# Recognition of a STAS domain by a helical minibinder

The target is a STAS domain-containing protein from Streptomycetaceae: MTAPAPVTGGLIHSVTRDPQARTTVVRLHGELDVLTASELIPSLLGLAGEGDHELVLDLSAVGFCDSSGANAFLQVNRRLAAGTRLLLRGVSRQPAKVLRLLGLHRTVPCEFAPPARP

The starting design is a 63-residue minibinder: SEGERERERLFRIIISLRRLAKEVWKRGSDKDIRIFFIVDFITQIVFAKYKKVVKEEERERRQ

Backbone model:
């Protein structure tokens, strides 16, 4: 079950919670830049459930990321409660290259998207 | 107001810089990637000014 997308910015598309797996999946849509990233940190920290084992960010619909986006992920990773892991999933070509060049994948687990679908 | 006009000017600059960063990235050479991060850095500076203007605009309205 997905929550409605938030009105502000539109970057957070949906939130899906699985209490049995202690996982929250947040699907992002659009672009990560200075305008969207500054609000993302508090939003994601607020969405992580108490007692969650994992906060998953699904980036499959994110087509652009710059250093502001990478920094937001680093700050969330640093500020999540002990015992909660951040995972980036579906990281597409442009964001993947930026995150690799900045070295984020060495600190935050990333699952990169497969090459373009047919 | 003057604060609103400056805020709007800075926002338009940020939008233009975002567009430029995307165009530079599409070219994809090593030089273009370096330019991408320079544009990225400039965008952060302009955004910091934008935030200061927004904050000052809010303070003035409360007086």
């Amino acid at each position: 079950m997905t929550a409605p997308a938030p009105v502000t910015g539109g970057l957070i598309h949906s939130v899906t919670r699985d209490p049995q797996a202690r996982t929250t999946v947040v699907r992002l849509h659009g672009e990560l830049d200075v305008l969207t990233a500054s609000e993302l940190i508090p939003s994601l920290l607020g969405l992580a459930g108490e007692g969650d084992h994992e906060l998953v960010l699904d980036l499959s619909a994110v087509g652009f990321c710059d250093s502001s986006g990478a920094n937001a992920f680093l700050q969330v990773n640093r500020r999540l409660a002990a015992g909660t892991r951040l995972l980036l999933r579906g990281v597409s070509r442009q964001p993947a290259k930026v995150l690799r060049l900045l070295g984020l994948h060495r600190t935050v687990p990333c699952e990169f998207a497969p090459p373009a679908r047919p | 107001s003057e604060g609103e006009r400056e805020r709007e000017r800075l926002f338009r600059i940020i939008i233009s810089l975002r567009r430029l960063a995307k165009e530079v990235w599409k070219r994809g050479s090593d030089k273009d990637i370096r330019i991408f991060f320079i544009v990225d850095f400039i965008t952060q500076i302009v955004f910091a000014k934008y935030k200061k203007v927004v904050k000052e605009e809010e303070r003035e309205r409360r007086q």

The site on the target combines loop residues (E31, D33, V34, L35 and F64 to D66) with helical ones (S67, S68, Q94, K97, V98, L101 and L102). From the binder's first helix, F11 and I14 rest against L35, R18 and K22 face the acidic pair E31 and D33, and W25 lies over Q94, K97 and V98. From its second helix, F36 meets F64, D66 and V98, F37 touches L102, D40 and Q44 hydrogen-bond to S67, and T43 and F47 cover V34.

All structures and effects on binding described here are a model's predictions, not measurements. Each variant is made from, and compared with, the best design so far, called the template.

## 1. F37M

The predicted effect of F37M on binding is detrimental. In the binder's second helix, the flexible methionine keeps the phenylalanine's contact with target L102 and also reaches L101. Other contacts shift: binder D30 gains a salt bridge to target K97, while binder F47 leaves target S38. These exchanges do not clearly explain the loss, though a rigid ring may suit the leucine surface better.

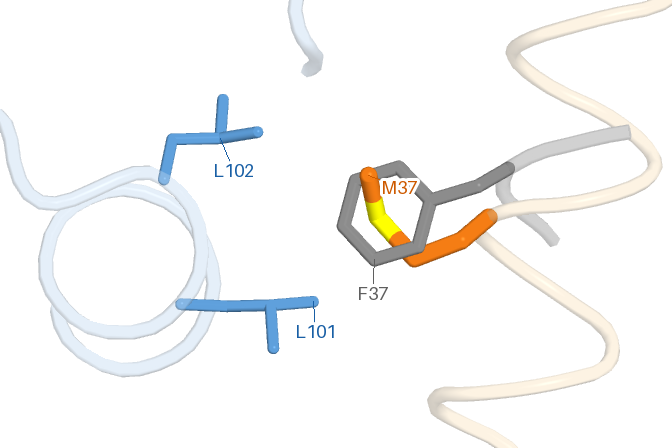
F37M beside target L101 and L102, with the old side chain in gray, the new one in orange and target residues in blue. Throughout, dashed lines are the polar contacts of just the one model drawn; the text counts only contacts that most of the models share.

## 2. K22R

In terms of predicted binding, K22R is an improvement over the template. The lysine, in the first helix, forms a salt bridge with target E31 and leans on F64. Arginine does the same and also pairs with D33, while binder R18 gives up its own bridge to E31. The broad guanidinium group is probably better shaped to span neighboring carboxylates. This variant becomes the template.

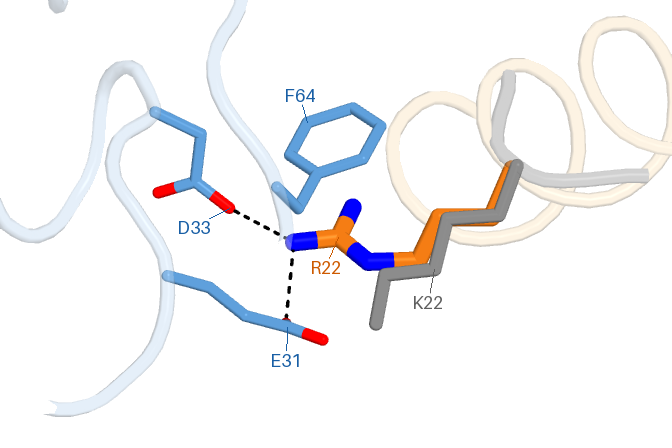
K22R with target E31, D33 and F64.

## 3. K51A

Introducing K51A into the binder leaves its predicted affinity essentially unchanged. Neither lysine nor alanine at this second-helix position makes a lasting contact with the target, so the charge appears to contribute little to recognition. The change is not kept.

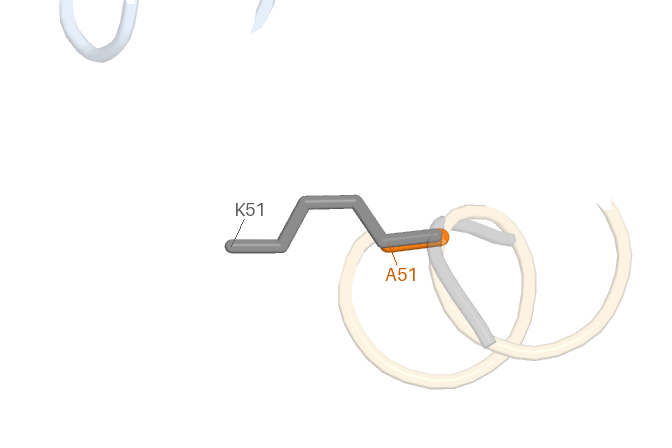
K51A, with no target residue near enough to be drawn.

## 4. F11P and D40Y

The binder with F11P and D40Y is predicted to be a far weaker hit than the template, and the model cannot place it reliably on the target. In the template, binder F11 covers target L35, and D40 hydrogen-bonds to S67, including its backbone. Proline tends to disrupt a helix, and tyrosine may be too bulky for the space beside S67. Either change could be responsible, and both are dropped.

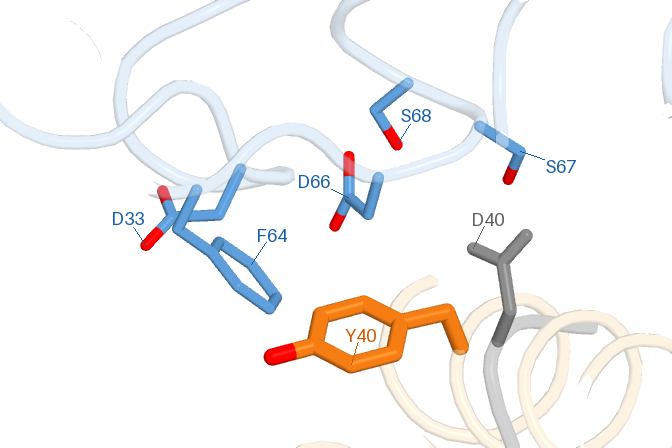
D40Y among target D33, F64, D66, S67 and S68.

## 5. F47E

If the binder undergoes F47E, its complex with the target is expected to form less readily. The phenylalanine, in the second helix, lies across target V34 and L35, whereas glutamate touches only V34. The likely cost is poorer coverage of this hydrophobic stretch of loop, and the template keeps F47.

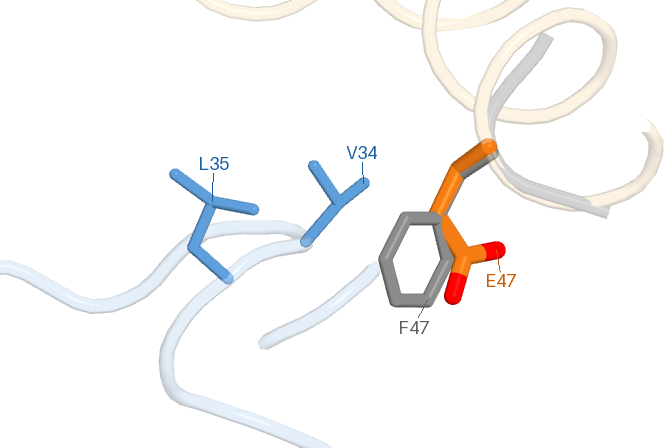
F47E beside target V34 and L35.

## 6. I14L and R18K

The combined effect of I14L and R18K on modelled binding is detrimental. Binder I14 sits against target L35, but leucine only grazes V34 and L35. Lysine retains the arginine's salt bridge to target D33 while losing its contact with L35. Both first-helix changes thus loosen the hold on the same leucine, which may explain the result, although their shares cannot be separated.

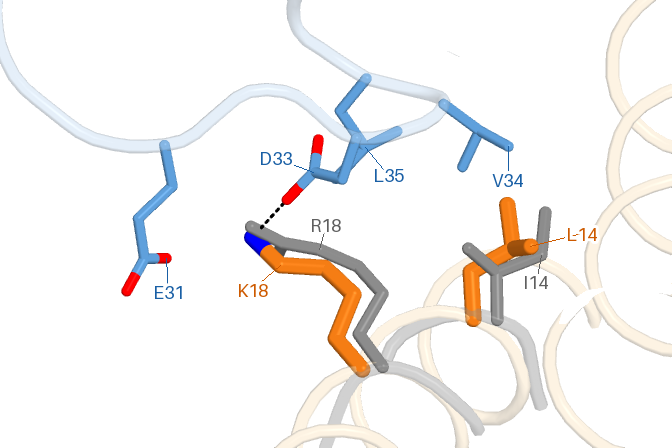
R18K and I14L with target E31, D33, V34 and L35.

## 7. I15L and F36W

In terms of predicted binding, I15L with F36W is a step backward from the template. Binder position 15 just brushes target L35 with either side chain. At position 36, tryptophan keeps the contacts with target D66 and V98 but loses F64. Nearby, binder F37 leaves V98, D40 fits less closely against S67, and W25 picks up F64. The larger ring may unsettle its neighbors, but an effect of I15L cannot be excluded.

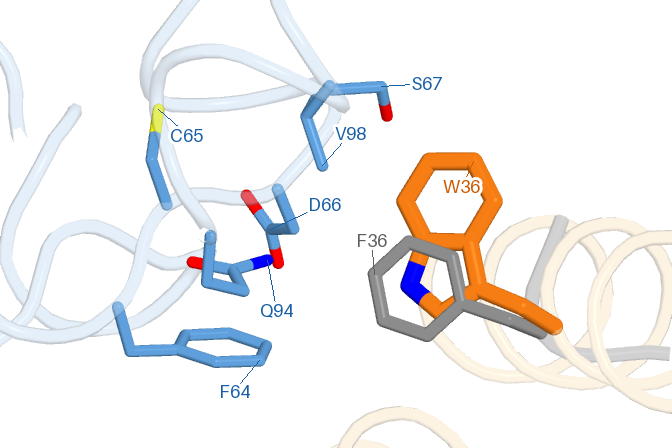
F36W among target F64, C65, D66, S67, Q94 and V98.

## 8. F36L

Introducing F36L into the binder greatly decreases its predicted affinity. Leucine maintains none of the phenylalanine's contacts with target F64, D66 and V98, and the binder shifts on the site. Binder D40 loses its hydrogen bond to the backbone of target S67, and Q44 loses its bond to that serine too. Hydrophobicity alone is evidently insufficient: the reach and flat shape of the phenyl ring seem to hold the second helix in position.

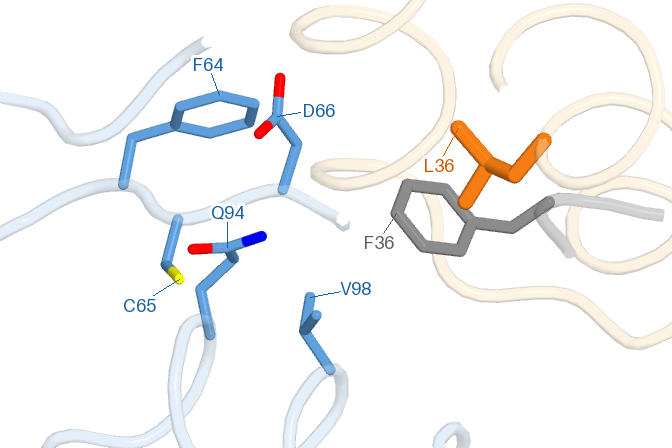
F36L among target F64, C65, D66, Q94 and V98.

## 9. F47I

The binder with F47I is predicted to be a much weaker hit than the template. Like glutamate, isoleucine touches target V34 but not L35, and elsewhere binder W25 loses target V98. Since a charged and a hydrophobic replacement both do poorly, the ring's ability to span V34 and L35 probably matters more than nonpolar character alone. The contacts do not fully explain why isoleucine costs more.

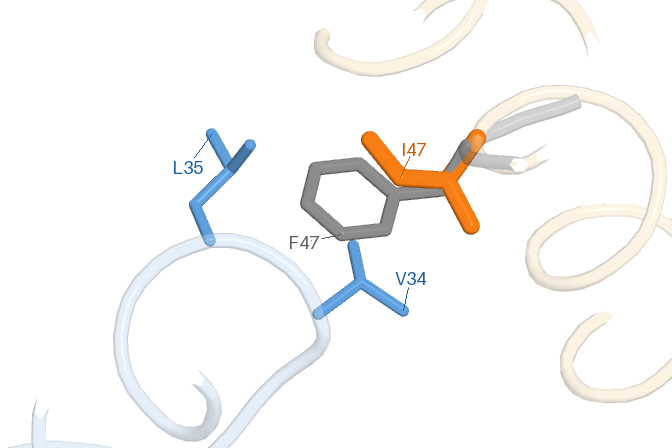
F47I beside target V34 and L35.

## 10. D40H and I45L

If the binder undergoes D40H and I45L, its complex is expected to form far less readily, and no dependable binding geometry emerges. Binder I45 has no persistent contact with the target, so suspicion falls on the loss of D40 and its hydrogen bonds to target S67. As with tyrosine, a ring may fit badly here, but neither substitution is examined alone.

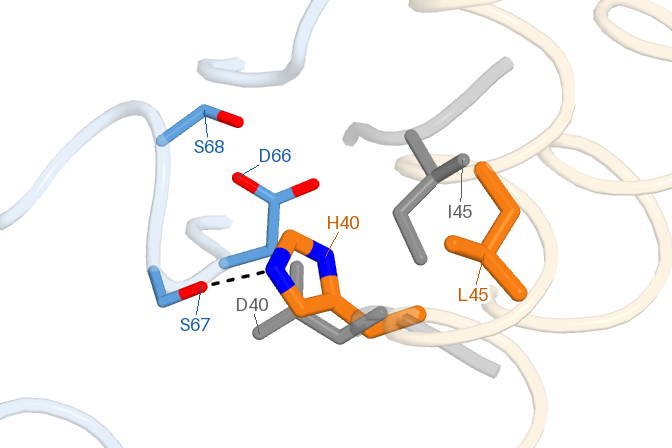
D40H and I45L, with target D66, S67 and S68.

## 11. F36Y

The predicted effect of F36Y on binding is detrimental. Tyrosine adds only a hydroxyl group, yet of the phenylalanine's partners it keeps target D66 and loses F64 and V98. Binder F37 also leaves V98. The hydroxyl probably lacks room, or a suitable partner, among these nonpolar side chains. Binder Q44 gains a hydrogen bond to target S68, as in several other variants predicted to bind more weakly, so an added contact is no guarantee of progress.

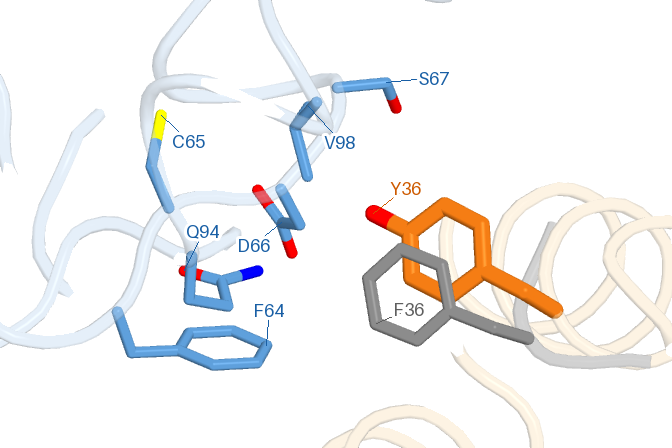
F36Y among target F64, C65, D66, S67, Q94 and V98.

## 12. R18N and I33L

In terms of predicted binding, R18N with I33L is neither a gain nor a loss. Asparagine replaces the arginine's salt bridge to target D33 with a hydrogen bond and no longer touches L35. Binder position 33 stays at the fringe of target K97 and L101. Unless the changes offset each other, position 18 needs neither a positive charge nor contact with L35, which hints that I14L contributed to the loss in variant 6. The template is unchanged.

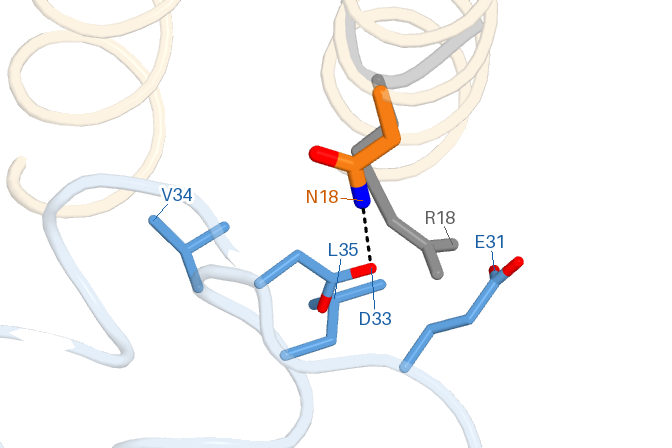
R18N with target E31, D33, V34 and L35.

## 13. I15N and Q44R

Introducing I15N and Q44R into the binder increases its predicted affinity. The contacts offer no clear reason: asparagine skims target L35 as isoleucine does, and arginine hydrogen-bonds to target S67 as glutamine does. A polar residue may suit the edge of the interface at position 15, and a positive charge at 44 may complement the acidic residues around the site. Neither change can be credited alone, and both pass into the new template.

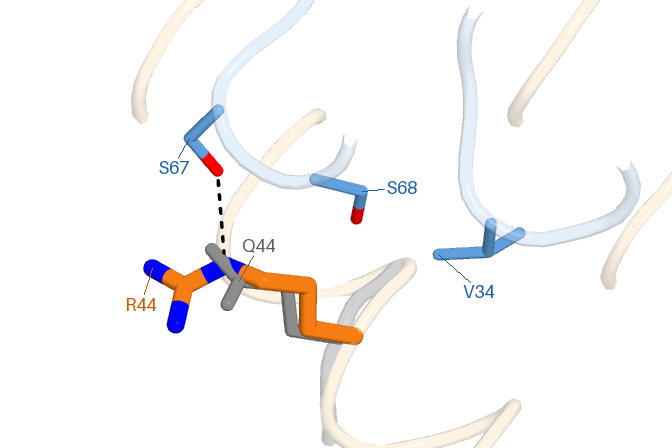
Q44R near target V34, S67 and S68.

## 14. D40N and I42A

The binder with D40N and I42A is predicted to be a hit comparable to the template. Asparagine preserves the hydrogen bonds to target S67, and it rests against target D66 without the like-charge pairing of aspartate. Binder position 42 stays out of the interface. Binder F37 and F47 gain contacts with target S67 and S38, respectively, but there is no net benefit, and the pair is not kept.

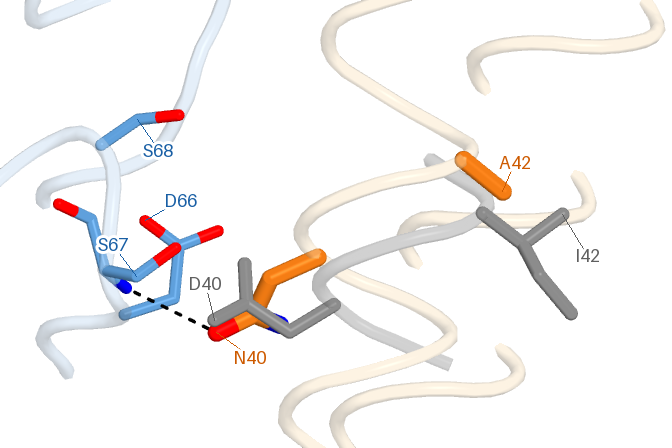
D40N and I42A, with target D66, S67 and S68.

## 15. D40N

If the binder undergoes D40N alone, its complex is expected to form about as readily as the template's. The hydrogen bonds to target S67 again survive, and the like charge beside D66 disappears. This suggests that compact size and hydrogen bonding matter more than charge at position 40, and that I42A has little effect in the previous variant. The template retains aspartate.

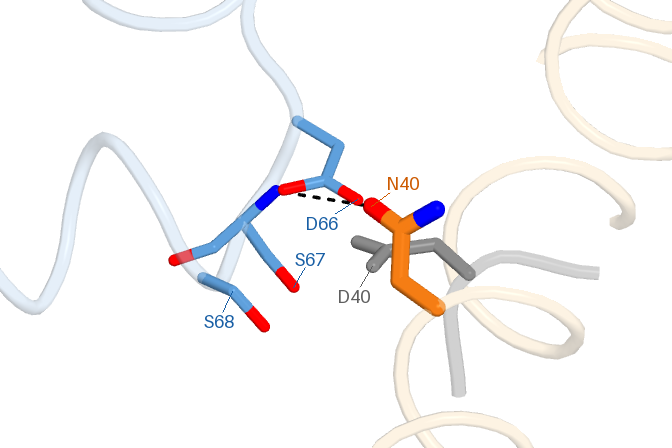
D40N beside target D66, S67 and S68.

## 16. D40N and A48L

The effect of D40N with A48L on predicted binding is neutral. Asparagine engages target D66 and S67 as before. At binder position 48, neither alanine nor leucine holds any contact with the target, so the added hydrophobic bulk apparently has nothing to bind. Neither change is carried forward.

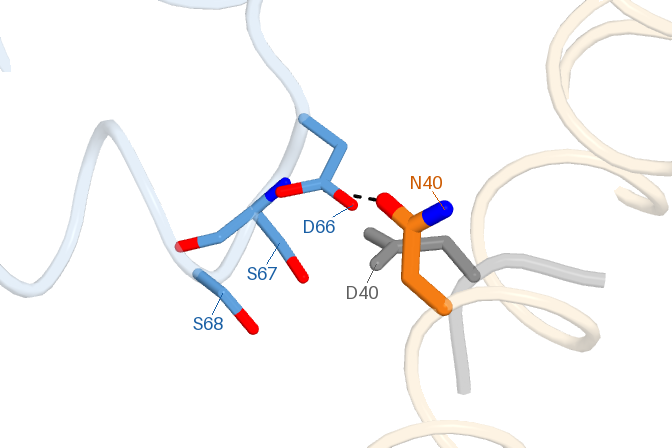
The D40N change of this variant, with target D66, S67 and S68.

## 17. R22E and F36M

In terms of predicted binding, R22E with F36M is a large step backward, and the binder's placement becomes uncertain. Glutamate puts a negative charge where arginine pairs with target E31 and D33. Methionine removes the ring that sits against target F64, D66 and V98. Charge repulsion and lost packing are both plausible causes, and this variant cannot distinguish them.

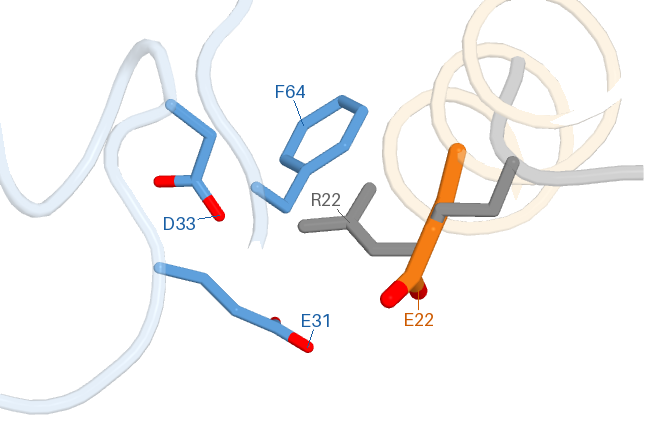
R22E with target E31, D33 and F64.

## 18. F11V and R22H

Introducing F11V and R22H into the binder sharply decreases its predicted affinity. Valine falls short of target L35, which the phenylalanine covers. Histidine, shorter than arginine and mostly uncharged at neutral pH, still touches target F64 but offers only a hydrogen bond to E31 in place of the salt bridges to E31 and D33. Either loss along the first helix could account for the result.

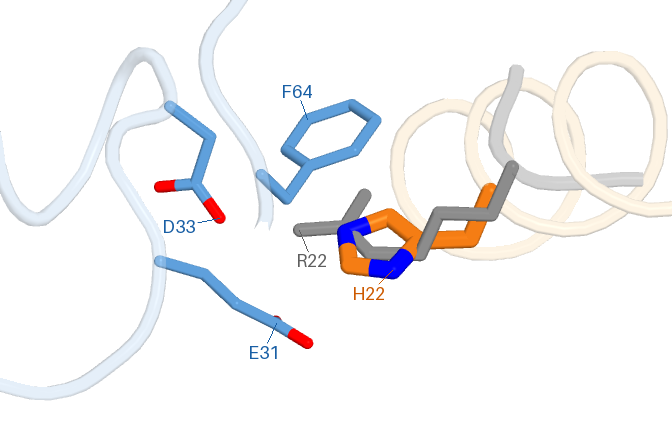
R22H with target E31, D33 and F64.

## What the target asks of a binder

The best design is variant 13, which carries I15N, K22R and Q44R. It is predicted to bind far better than the starting design, with a confidently modelled interface.

Its sequence is: SEGERERERLFRIINSLRRLAREVWKRGSDKDIRIFFIVDFITRIVFAKYKKVVKEEERERRQ

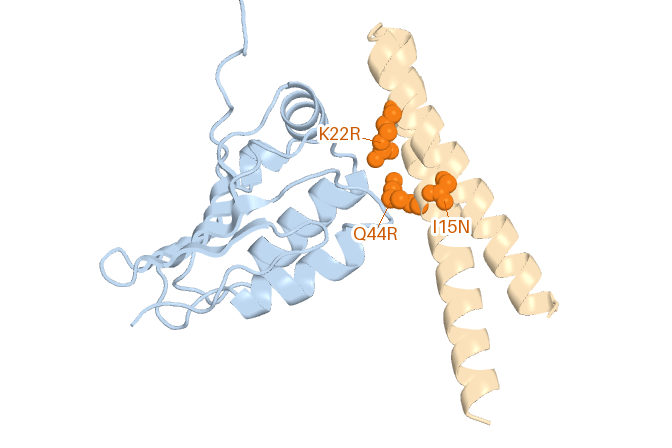
The final complex, with the target in pale blue, the binder in pale orange and the side chains that differ from the start as orange spheres.

The predictions favor phenylalanine at three binder positions: 36 against target F64, D66 and V98, 37 against V98, L101 and L102, and 47 across V34 and L35. Binder F11 and I14 add cover for L35, though the evidence for them comes only from paired changes. W25 and T43 also belong to the interface but are never varied.

Among the polar contacts, the predictions favor arginine at binder position 22, spanning target E31 and D33, and a compact aspartate or asparagine at 40, hydrogen-bonded to S67. N15 and R44 are favored as a pair. Position 18 appears to accept a neutral hydrogen-bonding partner for D33, while 42, 48 and 51 lie outside the interface and tolerate the changes tried.

The predictions argue against replacing the phenylalanines, even with similar aromatic or hydrophobic residues. Less certainly, since these changes come in pairs, they also disfavor rings at position 40, glutamate or histidine at 22, and proline or valine at 11.